Redesigning a nanobody against 3-oxoacyl-[acyl-carrier-protein] reductase

Our target is 3-oxoacyl-[acyl-carrier-protein] reductase, an enzyme of fatty acid synthesis. The site is a largely hydrophobic strand, the loop leading into it, and the faces of neighbouring helices. All the structures and changes in binding that follow are computed predictions, and none is an experimental observation.

Here is the target sequence: MTQPADIERVIDGAATSFGGIDILINNVGGSRGGQTWDTSDDDWNLALDLNLFAAIRASRQAIPIMHQRGGGRIINISSIYGREAGGPMTYNVVKAGMNSWSKSLAKQLAPDGILVNVVAPGSILFPGGSWERRQQDNPEFIANFVRTEMPLGRFGHPEEVAAMVVFLASQRGSLMTGACINVDGCQSRSNI

And here is the starting nanobody: QVQLQESGGGLVQPGGSLRLSCAASGFTFSSYNMGWFRQAPGKEREFVAASISLLGITNYADSVKGRFTISTDNAKNTVYLQMNSLNSGDTAVYYCAATAPNIILSGSSGFVLYWGQGTQVTVSS

The predicted pose of the binder on its target:
Amino acid sequence: MTQPADIERVIDGAATSFGGIDILINNVGGSRGGQTWDTSDDDWNLALDLNLFAAIRASRQAIPIMHQRGGGRIINISSIYGREAGGPMTYNVVKAGMNSWSKSLAKQLAPDGILVNVVAPGSILFPGGSWERRQQDNPEFIANFVRTEMPLGRFGHPEEVAAMVVFLASQRGSLMTGACINVDGCQSRSNI
Amino acid sequence: QVQLQESGGGLVQPGGSLRLSCAASGFTFSSYNMGWFRQAPGKEREFVAASISLLGITNYADSVKGRFTISTDNAKNTVYLQMNSLNSGDTAVYYCAATAPNIILSGSSGFVLYWGQGTQVTVSS
Repeated sequence: MTQPADIERVIDGAATSFGGIDILINNVGGSRGGQTWDTSDDDWNLALDLNLFAAIRASRQAIPIMHQRGGGRIINISSIYGREAGGPMTYNVVKAGMNSWSKSLAKQLAPDGILVNVVAPGSILFPGGSWERRQQDNPEFIANFVRTEMPLGRFGHPEEVAAMVVFLASQRGSLMTGACINVDGCQSRSNI
Repeated sequence: QVQLQESGGGLVQPGGSLRLSCAASGFTFSSYNMGWFRQAPGKEREFVAASISLLGITNYADSVKGRFTISTDNAKNTVYLQMNSLNSGDTAVYYCAATAPNIILSGSSGFVLYWGQGTQVTVSS
């Protein structure tokens, strides 16, 4: 048994500094259907409901509680594919909607001390994830993908995304609201 | 039906230790963040500690940092609160709590989905 990828050990110390701040993390998702022009309404509705509307509903429930406490943090996990093409078309739409909604929400809630930010990961390798399965199914394709698309020469790890989430949730991120922050090793081709 | 059952409360002298347990049934334990709140007589229920599964972190109220430790045993669907260096200010009913995995608890009971029945901890002076 070599070193386990244990997100709990990496960030445990940082979490103990969060006293007094309520934090909602919208890490909803999964690809559902539709890469093509003929994607059904049912597949569209499922993708939107499971990913975008789930985050909207959770936020709607959390905001009144954060108001009563005089502040809070909402951190939405999006994707680099919210700002450029890549992956399924339904995924692109959901993540673009996430980015747009998050910015609007941040402007509305800033006077109330509720900060809203987006973390936009690139390709992240984790146990049980789609990249692990694709790596098992077609290792030569994945090796070529990493060589051509990942400037750091590797996938990201969950703890690298979690580190940004922890920062944004803490008092150290107190001036950050309405941001959309790539955590992707420069995988994205977009300037923004 | 989700149920949370606390145990391990009791009477303890100042400086002593207790370990609270909360057994969870009726749900997949890893689908929730587990935590502890407490309520002293005449006071509002207050946050004590939480284990945040999504981030793999723990969070504590300032009043208990360094003295209390939250831990979990996923195989037993049980969350624990190890309470050391107890003082009279720790006398309260302690409640096990479960929240959605995407909520980091630090003060608000309004995010709690399920409560236990409570277990009394009394620190005699």

Numbering runs sequentially along each chain, with no antibody scheme. At the start, the nanobody's CDR3 lies along the target strand: N102 and I104 form backbone hydrogen bonds with target I25 and I23, while F111 rests against target D22, A62 and I65. From CDR2, L54 and L55 cover target I25. Each step makes substitutions in the nanobody and is compared with the current lead, the best design up to that point.

Step 1. With G56E/S106G, computed binding goes up. In CDR3, S106 lay against target G20 and hydrogen-bonded to the backbone of I21 and D22. Now the glycine backbone bonds to target D22, and the nanobody's S108 gains a hydrogen bond there too. In CDR2, E56 finds no lasting partner, and L54 and L55 lose their hydrophobic contacts. Glycine may let CDR3 settle around the aspartate, though the substitutions are not separated. Both are carried forward.

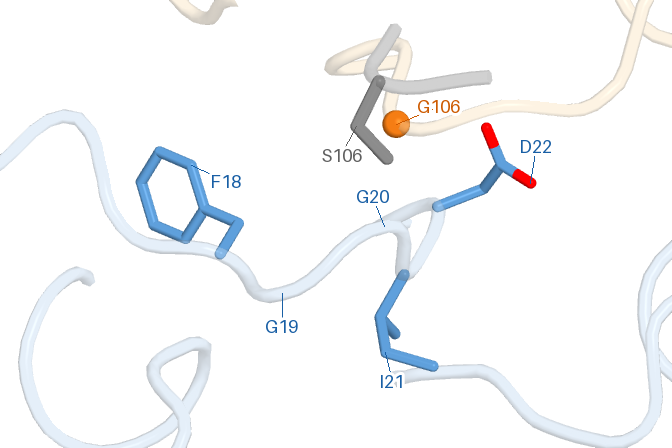
S106G beside target G20, I21 and D22, with the old side chain in gray, the new one in orange and target residues in blue. In every panel, a dashed line is a polar contact in that particular model; the text follows the consensus of the predictions, so the two can differ.

Step 2. T58A is predicted to be beneficial. In the current lead, this CDR2 threonine only grazes target T16, whereas alanine sits against target I11. A small nonpolar side chain probably fits this spot more easily than a branched one carrying a hydroxyl. The alanine stays.

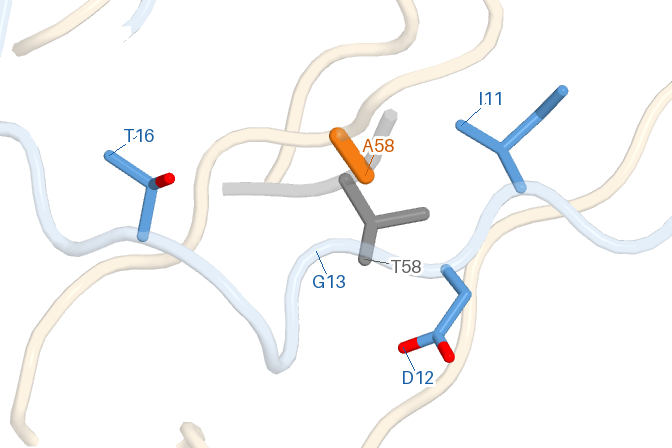
T58A with target I11, D12, G13 and T16.

Step 3. A58S/G110F is expected to be a much weaker binder, and we drop it. Previously A58 contacted target I11, and G110 in CDR3 just brushed target I65. The variant cannot be placed reliably, so we have no new contacts to read. Restoring a hydroxyl at 58 or crowding the helix with a phenyl ring could be responsible.

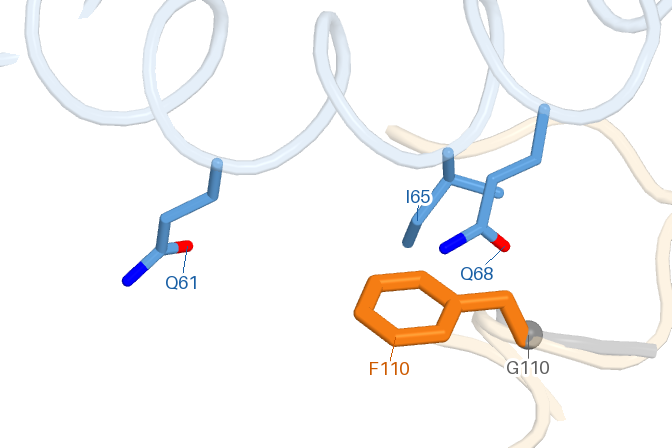
G110F near target Q61, I65 and Q68, with the variant laid onto the earlier design's pose.

Step 4. G106Q/S108H sends computed binding sharply down. In the current lead, both nanobody residues hydrogen-bond to target D22, and S108 also leans on target R69. No trustworthy arrangement emerges with the larger side chains, which may simply not fit in this turn. Neither is kept.

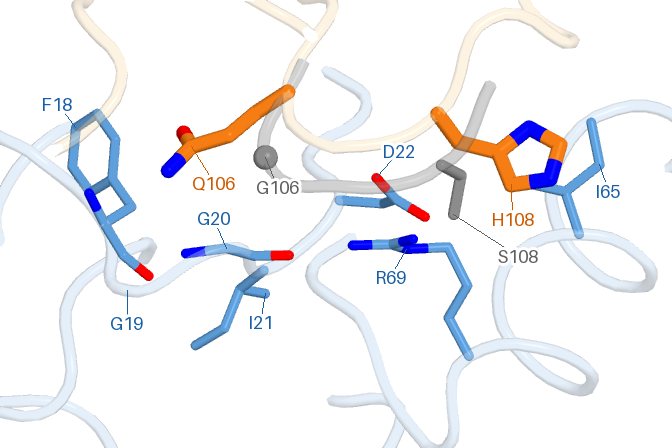
G106Q/S108H with target G20, I21, D22, I65 and R69.

Step 5. G106N alone is predicted to be strongly deleterious. Glycine's backbone was bonded to target D22, and with asparagine the binding mode becomes uncertain. Here we can blame one position. Since the original serine still gave a defined complex, the likely problem is room for anything much larger. We keep glycine.

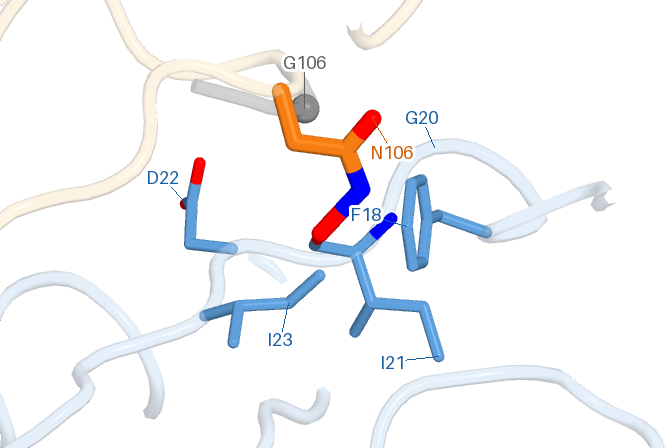
G106N beside target F18, G20, I21, D22 and I23.

Step 6. With N102L/I104R/F111M, the modelled interaction gets far weaker. N102 and I104 paired with the target strand, I104 covered its I23 and I25, and F111 reached the helix at A62, I65 and M66. The variant has no dependable placement and is discarded. Arginine's charge among isoleucines is a natural suspect, but any of the three substitutions could contribute.

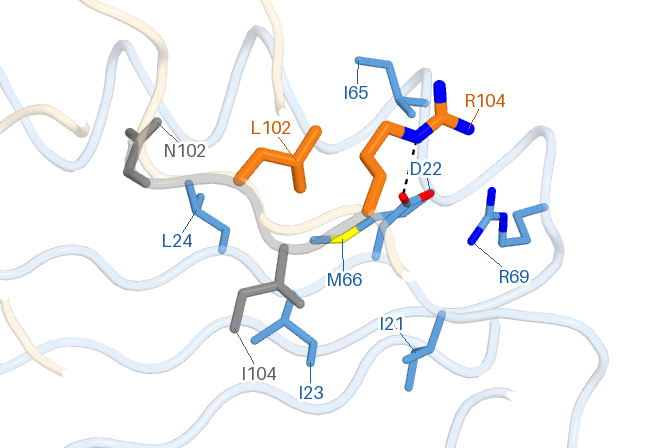
N102L/I104R with target residues including D22, I23, L24 and I65.

Step 7. S53R/N102Q is expected to be a stronger binder, and becomes the current lead. Q102 does what asparagine did, resting on target L24 and pairing with the backbone of I25. Neither serine nor arginine at 53 holds on to the target. The visible gain is nearby in CDR2, where L54 returns to target I25, and L55 to I25 and V165. That renewed hydrophobic burial may explain the result, though we cannot say which substitution brings it about.

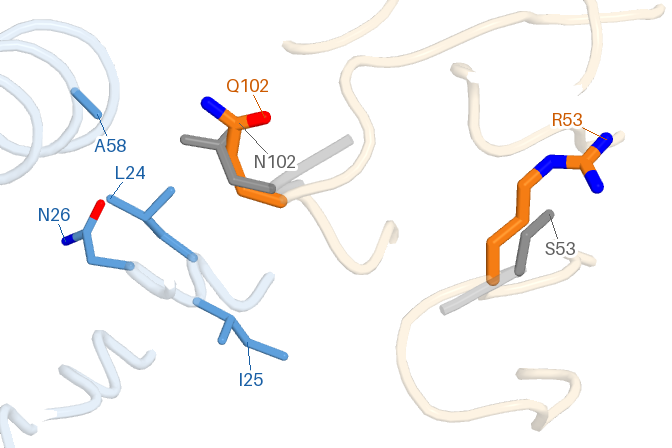
N102Q and S53R, shown with target L24, I25, N26 and A58.

Step 8. For E56G/L105A, computed binding falls steeply. Both positions make only glancing contacts before and after, 56 near target I11 and 105 near target D22. Yet the nanobody moves: its Y60 leaves target A15 and its I104 leaves target F18, while new contacts form at target G20 and V166. The effect looks indirect, perhaps through loop shape. The current lead stands.

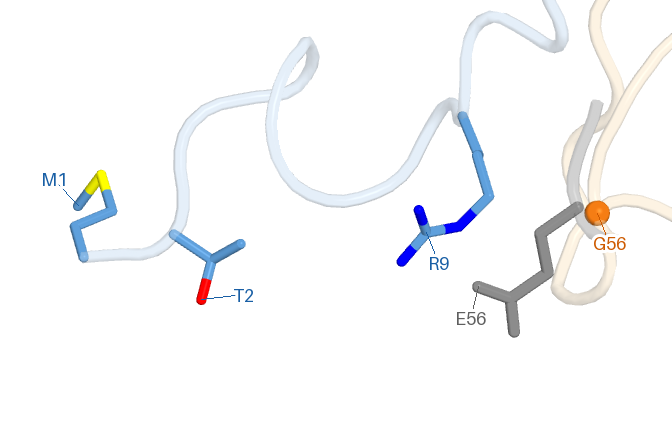
E56G with target M1, T2 and R9.

Step 9. S109G/L113S is predicted to be highly deleterious, and is set aside. Neither CDR3 position has a persistent contact with the target, before or after, so the interface offers no explanation. One possibility is that adding a glycine and removing a leucine loosens the loop itself.

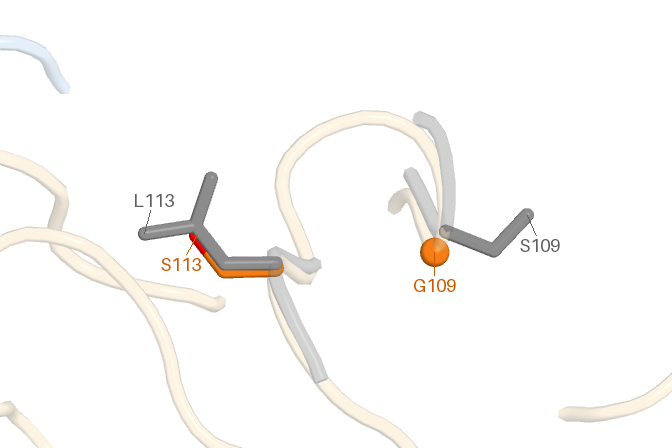
S109G/L113S, with no target residue close enough to be drawn.

Step 10. The modelled interaction gets weaker with L54R/L55F/I57L. Arginine only skims target I25, which L54 used to cover. F55 retains the leucine's contacts and adds target V166, while L57 trades target A14 and F18 for V166. The nanobody repositions, losing further contacts at target A15, T16 and F18. The helix contacts seem a poor exchange for that segment, and we keep the original residues.

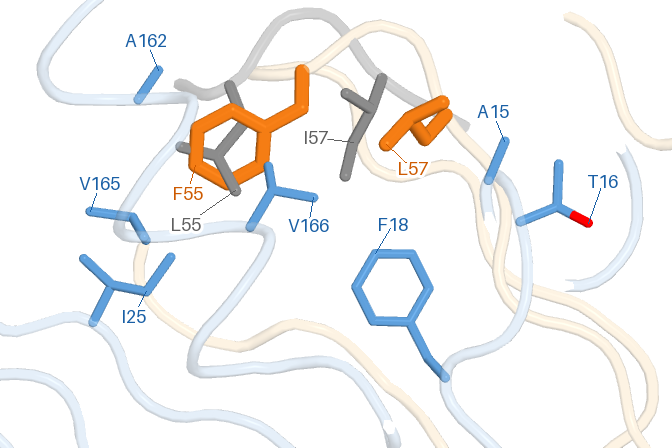
L55F/I57L with target residues including F18, I25, A162, V165 and V166.

Step 11. I104M/F111I is expected to bind far more weakly. In the current lead, I104 nestles among target F18, I23 and I25, and F111 spans D22, A62, I65 and M66. The variant finds no convincing fit and goes no further. Both replacements are hydrophobic, which suggests that shape matters at one or both positions: methionine lacks isoleucine's branching, and isoleucine lacks the ring's broad face.

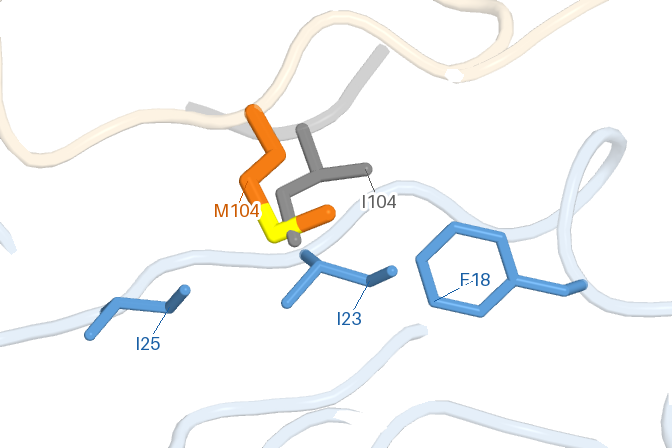
I104M with target F18, I23 and I25.

Step 12. A58L/Q102E brings computed binding down. By now A58 makes backbone hydrogen bonds with target A14 and T16; leucine preserves them and adds contact with G13. E102 keeps glutamine's contacts with target L24 and I25, and the nanobody's L54 picks up target N27. The contacts therefore do not account for the loss, although a charge beside L24 or extra bulk at 58 might be costly. Neither is adopted.

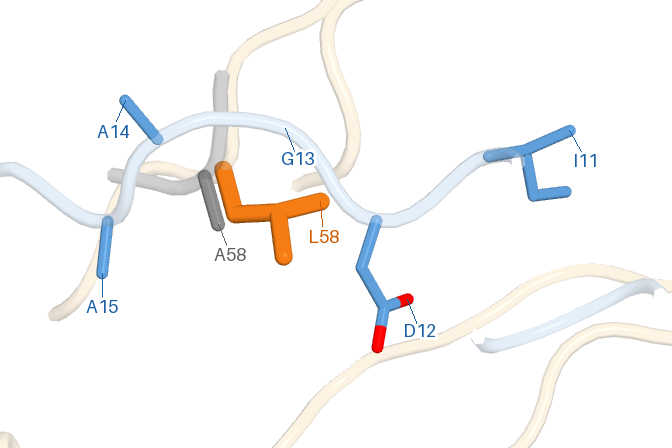
A58L alongside target I11, D12, G13, A14 and A15.

Step 13. With I52V/E56G/L105V, the modelled interaction gets stronger, and all three enter the current lead. Position 52 stays clear of the target, 56 still brushes target A14, and 105 still brushes target D22, so direct contacts explain little. Notice that E56G also appeared in step 8, on the same background. The opposite outcomes point to valine rather than alanine at 105, to I52V, or to both, perhaps through better support of the loops.

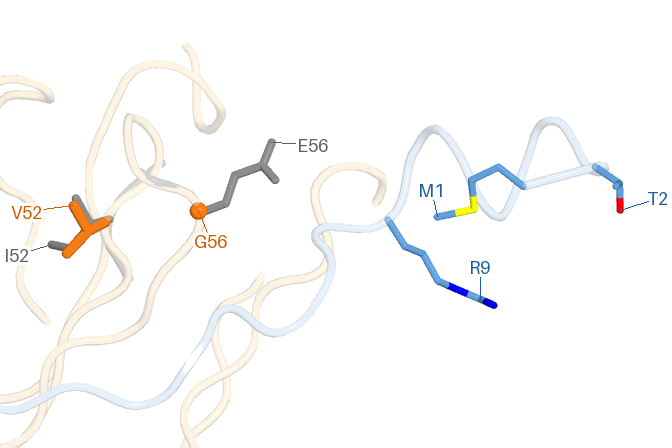
E56G and I52V, shown with target M1, T2 and R9.

Step 14. I57K/V105T is predicted to be deleterious. Lysine forms a salt bridge with target D12 and reaches T16 and V166, but gives up isoleucine's contacts with A14 and F18. Threonine turns a faint contact with target D22 into a hydrogen bond. Polar groups must shed water to make such bonds, and these may not repay that cost and the lost cover on F18. We leave both behind.

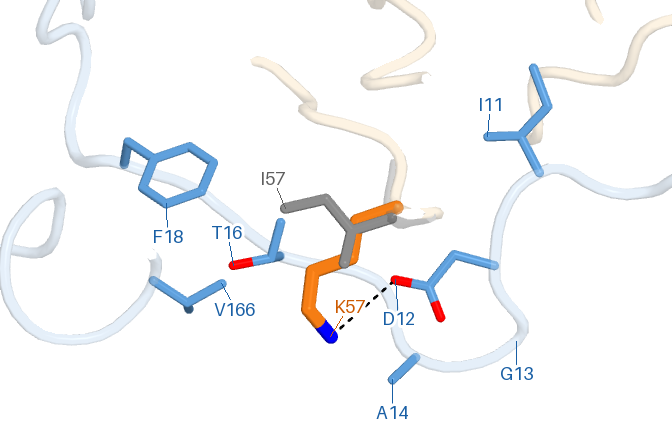
I57K with target residues including D12, A14, T16, F18 and V166.

Step 15. L54I/I103W is expected to be a weaker binder, so the current lead holds. I54 contacts target I25 and N27 just as leucine did. I103 touched only target L24, whereas tryptophan also spreads over D22, I23, A62, I65 and M66. Much of that surface already belongs to the nanobody's F111, which loses target D22 and gains Q61. The two rings may be competing for space.

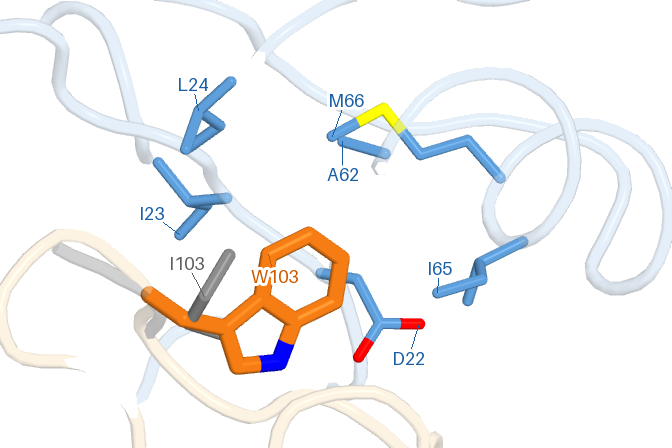
I103W with target D22, I23, L24, A62, I65 and M66.

Step 16. Computed binding drops a long way with L54F/G106A/G107L. F54 leaves target I25 and picks up I77. A106 loses glycine's hydrogen bond to target D22, while L107 keeps its own and adds contact with G20. The nanobody settles differently: V105 now pairs with target I23, but Q102 comes off target L24 and I104 off target F18. Added bulk plausibly disturbs how CDR3 lies along the strand. We reject the variant.

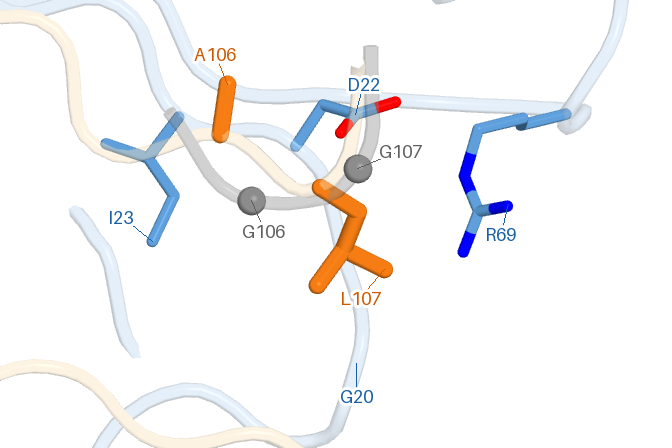
G107L and G106A near target G20, D22, I23 and R69, with the old binder laid onto the new pose.

Step 17. L55P/G56T makes the modelled interaction much weaker. Leucine bridged target I25, A162 and V165, but proline reaches only A162, and threonine loses glycine's light touch on target A14. As the nanobody shifts, its L54 also leaves target I25 and its K65 leaves target T16. A shorter side chain and a more restricted backbone probably spoil the hydrophobic tip of CDR2. Neither substitution is retained.

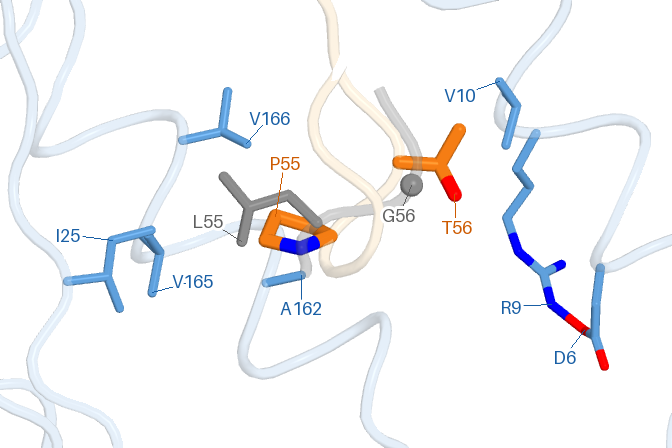
L55P/G56T with target residues including V10, I25, A162, V165 and V166.

Step 18. N59W/Q102M is predicted to be severely deleterious, and is not taken up. N59 lay against target F18 and hydrogen-bonded to its backbone, while Q102 engaged target L24 and I25. The variant's position on the target is unresolved. Tryptophan may be too large to reproduce asparagine's bond, but methionine's share of the loss is unknown.

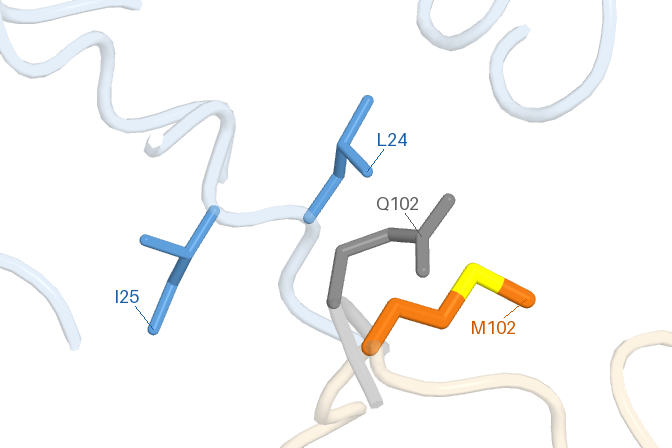
Q102M near target L24 and I25, with the variant laid onto the earlier design's pose.

The best design overall is the one from step 13. It carries I52V/S53R/T58A/N102Q/L105V/S106G, with position 56 back at its original glycine. It is expected to be a much stronger binder than the starting nanobody, and its interface is predicted with confidence.

Here is its sequence: QVQLQESGGGLVQPGGSLRLSCAASGFTFSSYNMGWFRQAPGKEREFVAASVRLLGIANYADSVKGRFTISTDNAKNTVYLQMNSLNSGDTAVYYCAATAPQIIVGGSSGFVLYWGQGTQVTVSS

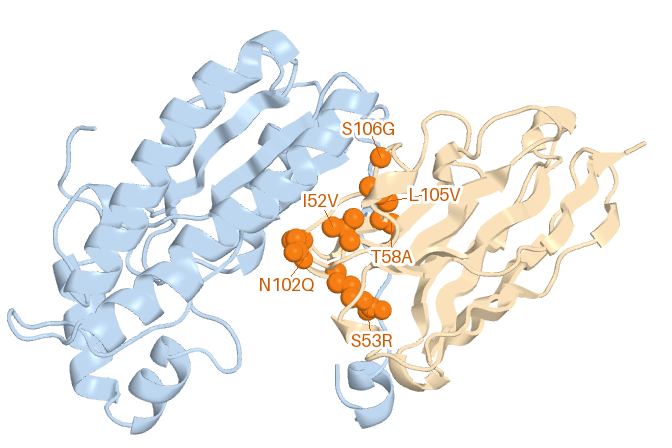
The whole final complex, with the target in pale blue, the nanobody in pale orange and side chains that differ from the start as orange spheres.

So what does this target want? The predictions favor backbone pairing, flanked by well-fitted hydrophobic side chains. In CDR3, Q102 and I104 pair with target I25 and I23. They favor a neutral amide at 102, isoleucine at 103 against target L24, isoleucine at 104 among target F18, I23 and I25, and phenylalanine at 111 against the helix bearing A62, I65 and M66. Around target D22 they favor a compact turn, G106, G107 and S108, that offers its backbone for hydrogen bonding.

In CDR2, the preferred designs have leucines at 54 and 55 over target I25, with L55 extending to A162 and V165, and I57 and N59 against target F18. A small alanine at 58 pairs with the backbone of target A14 and T16, and framework residues Y60, D62 and K65 continue the interface along target A15 to S17.

The predictions argue against bulk in the turn, most clearly at 106. More tentatively, because those substitutions came in groups, they disfavor charges at 54, 57, 102 and 104, proline at 55, and large rings at 59, 103 and 110. Residues with little or no target contact, such as 105, 109 and 113, should not be assumed free to change. An extra contact or salt bridge is not enough here: the predictions favor designs that keep the strand paired and target F18 and I25 covered.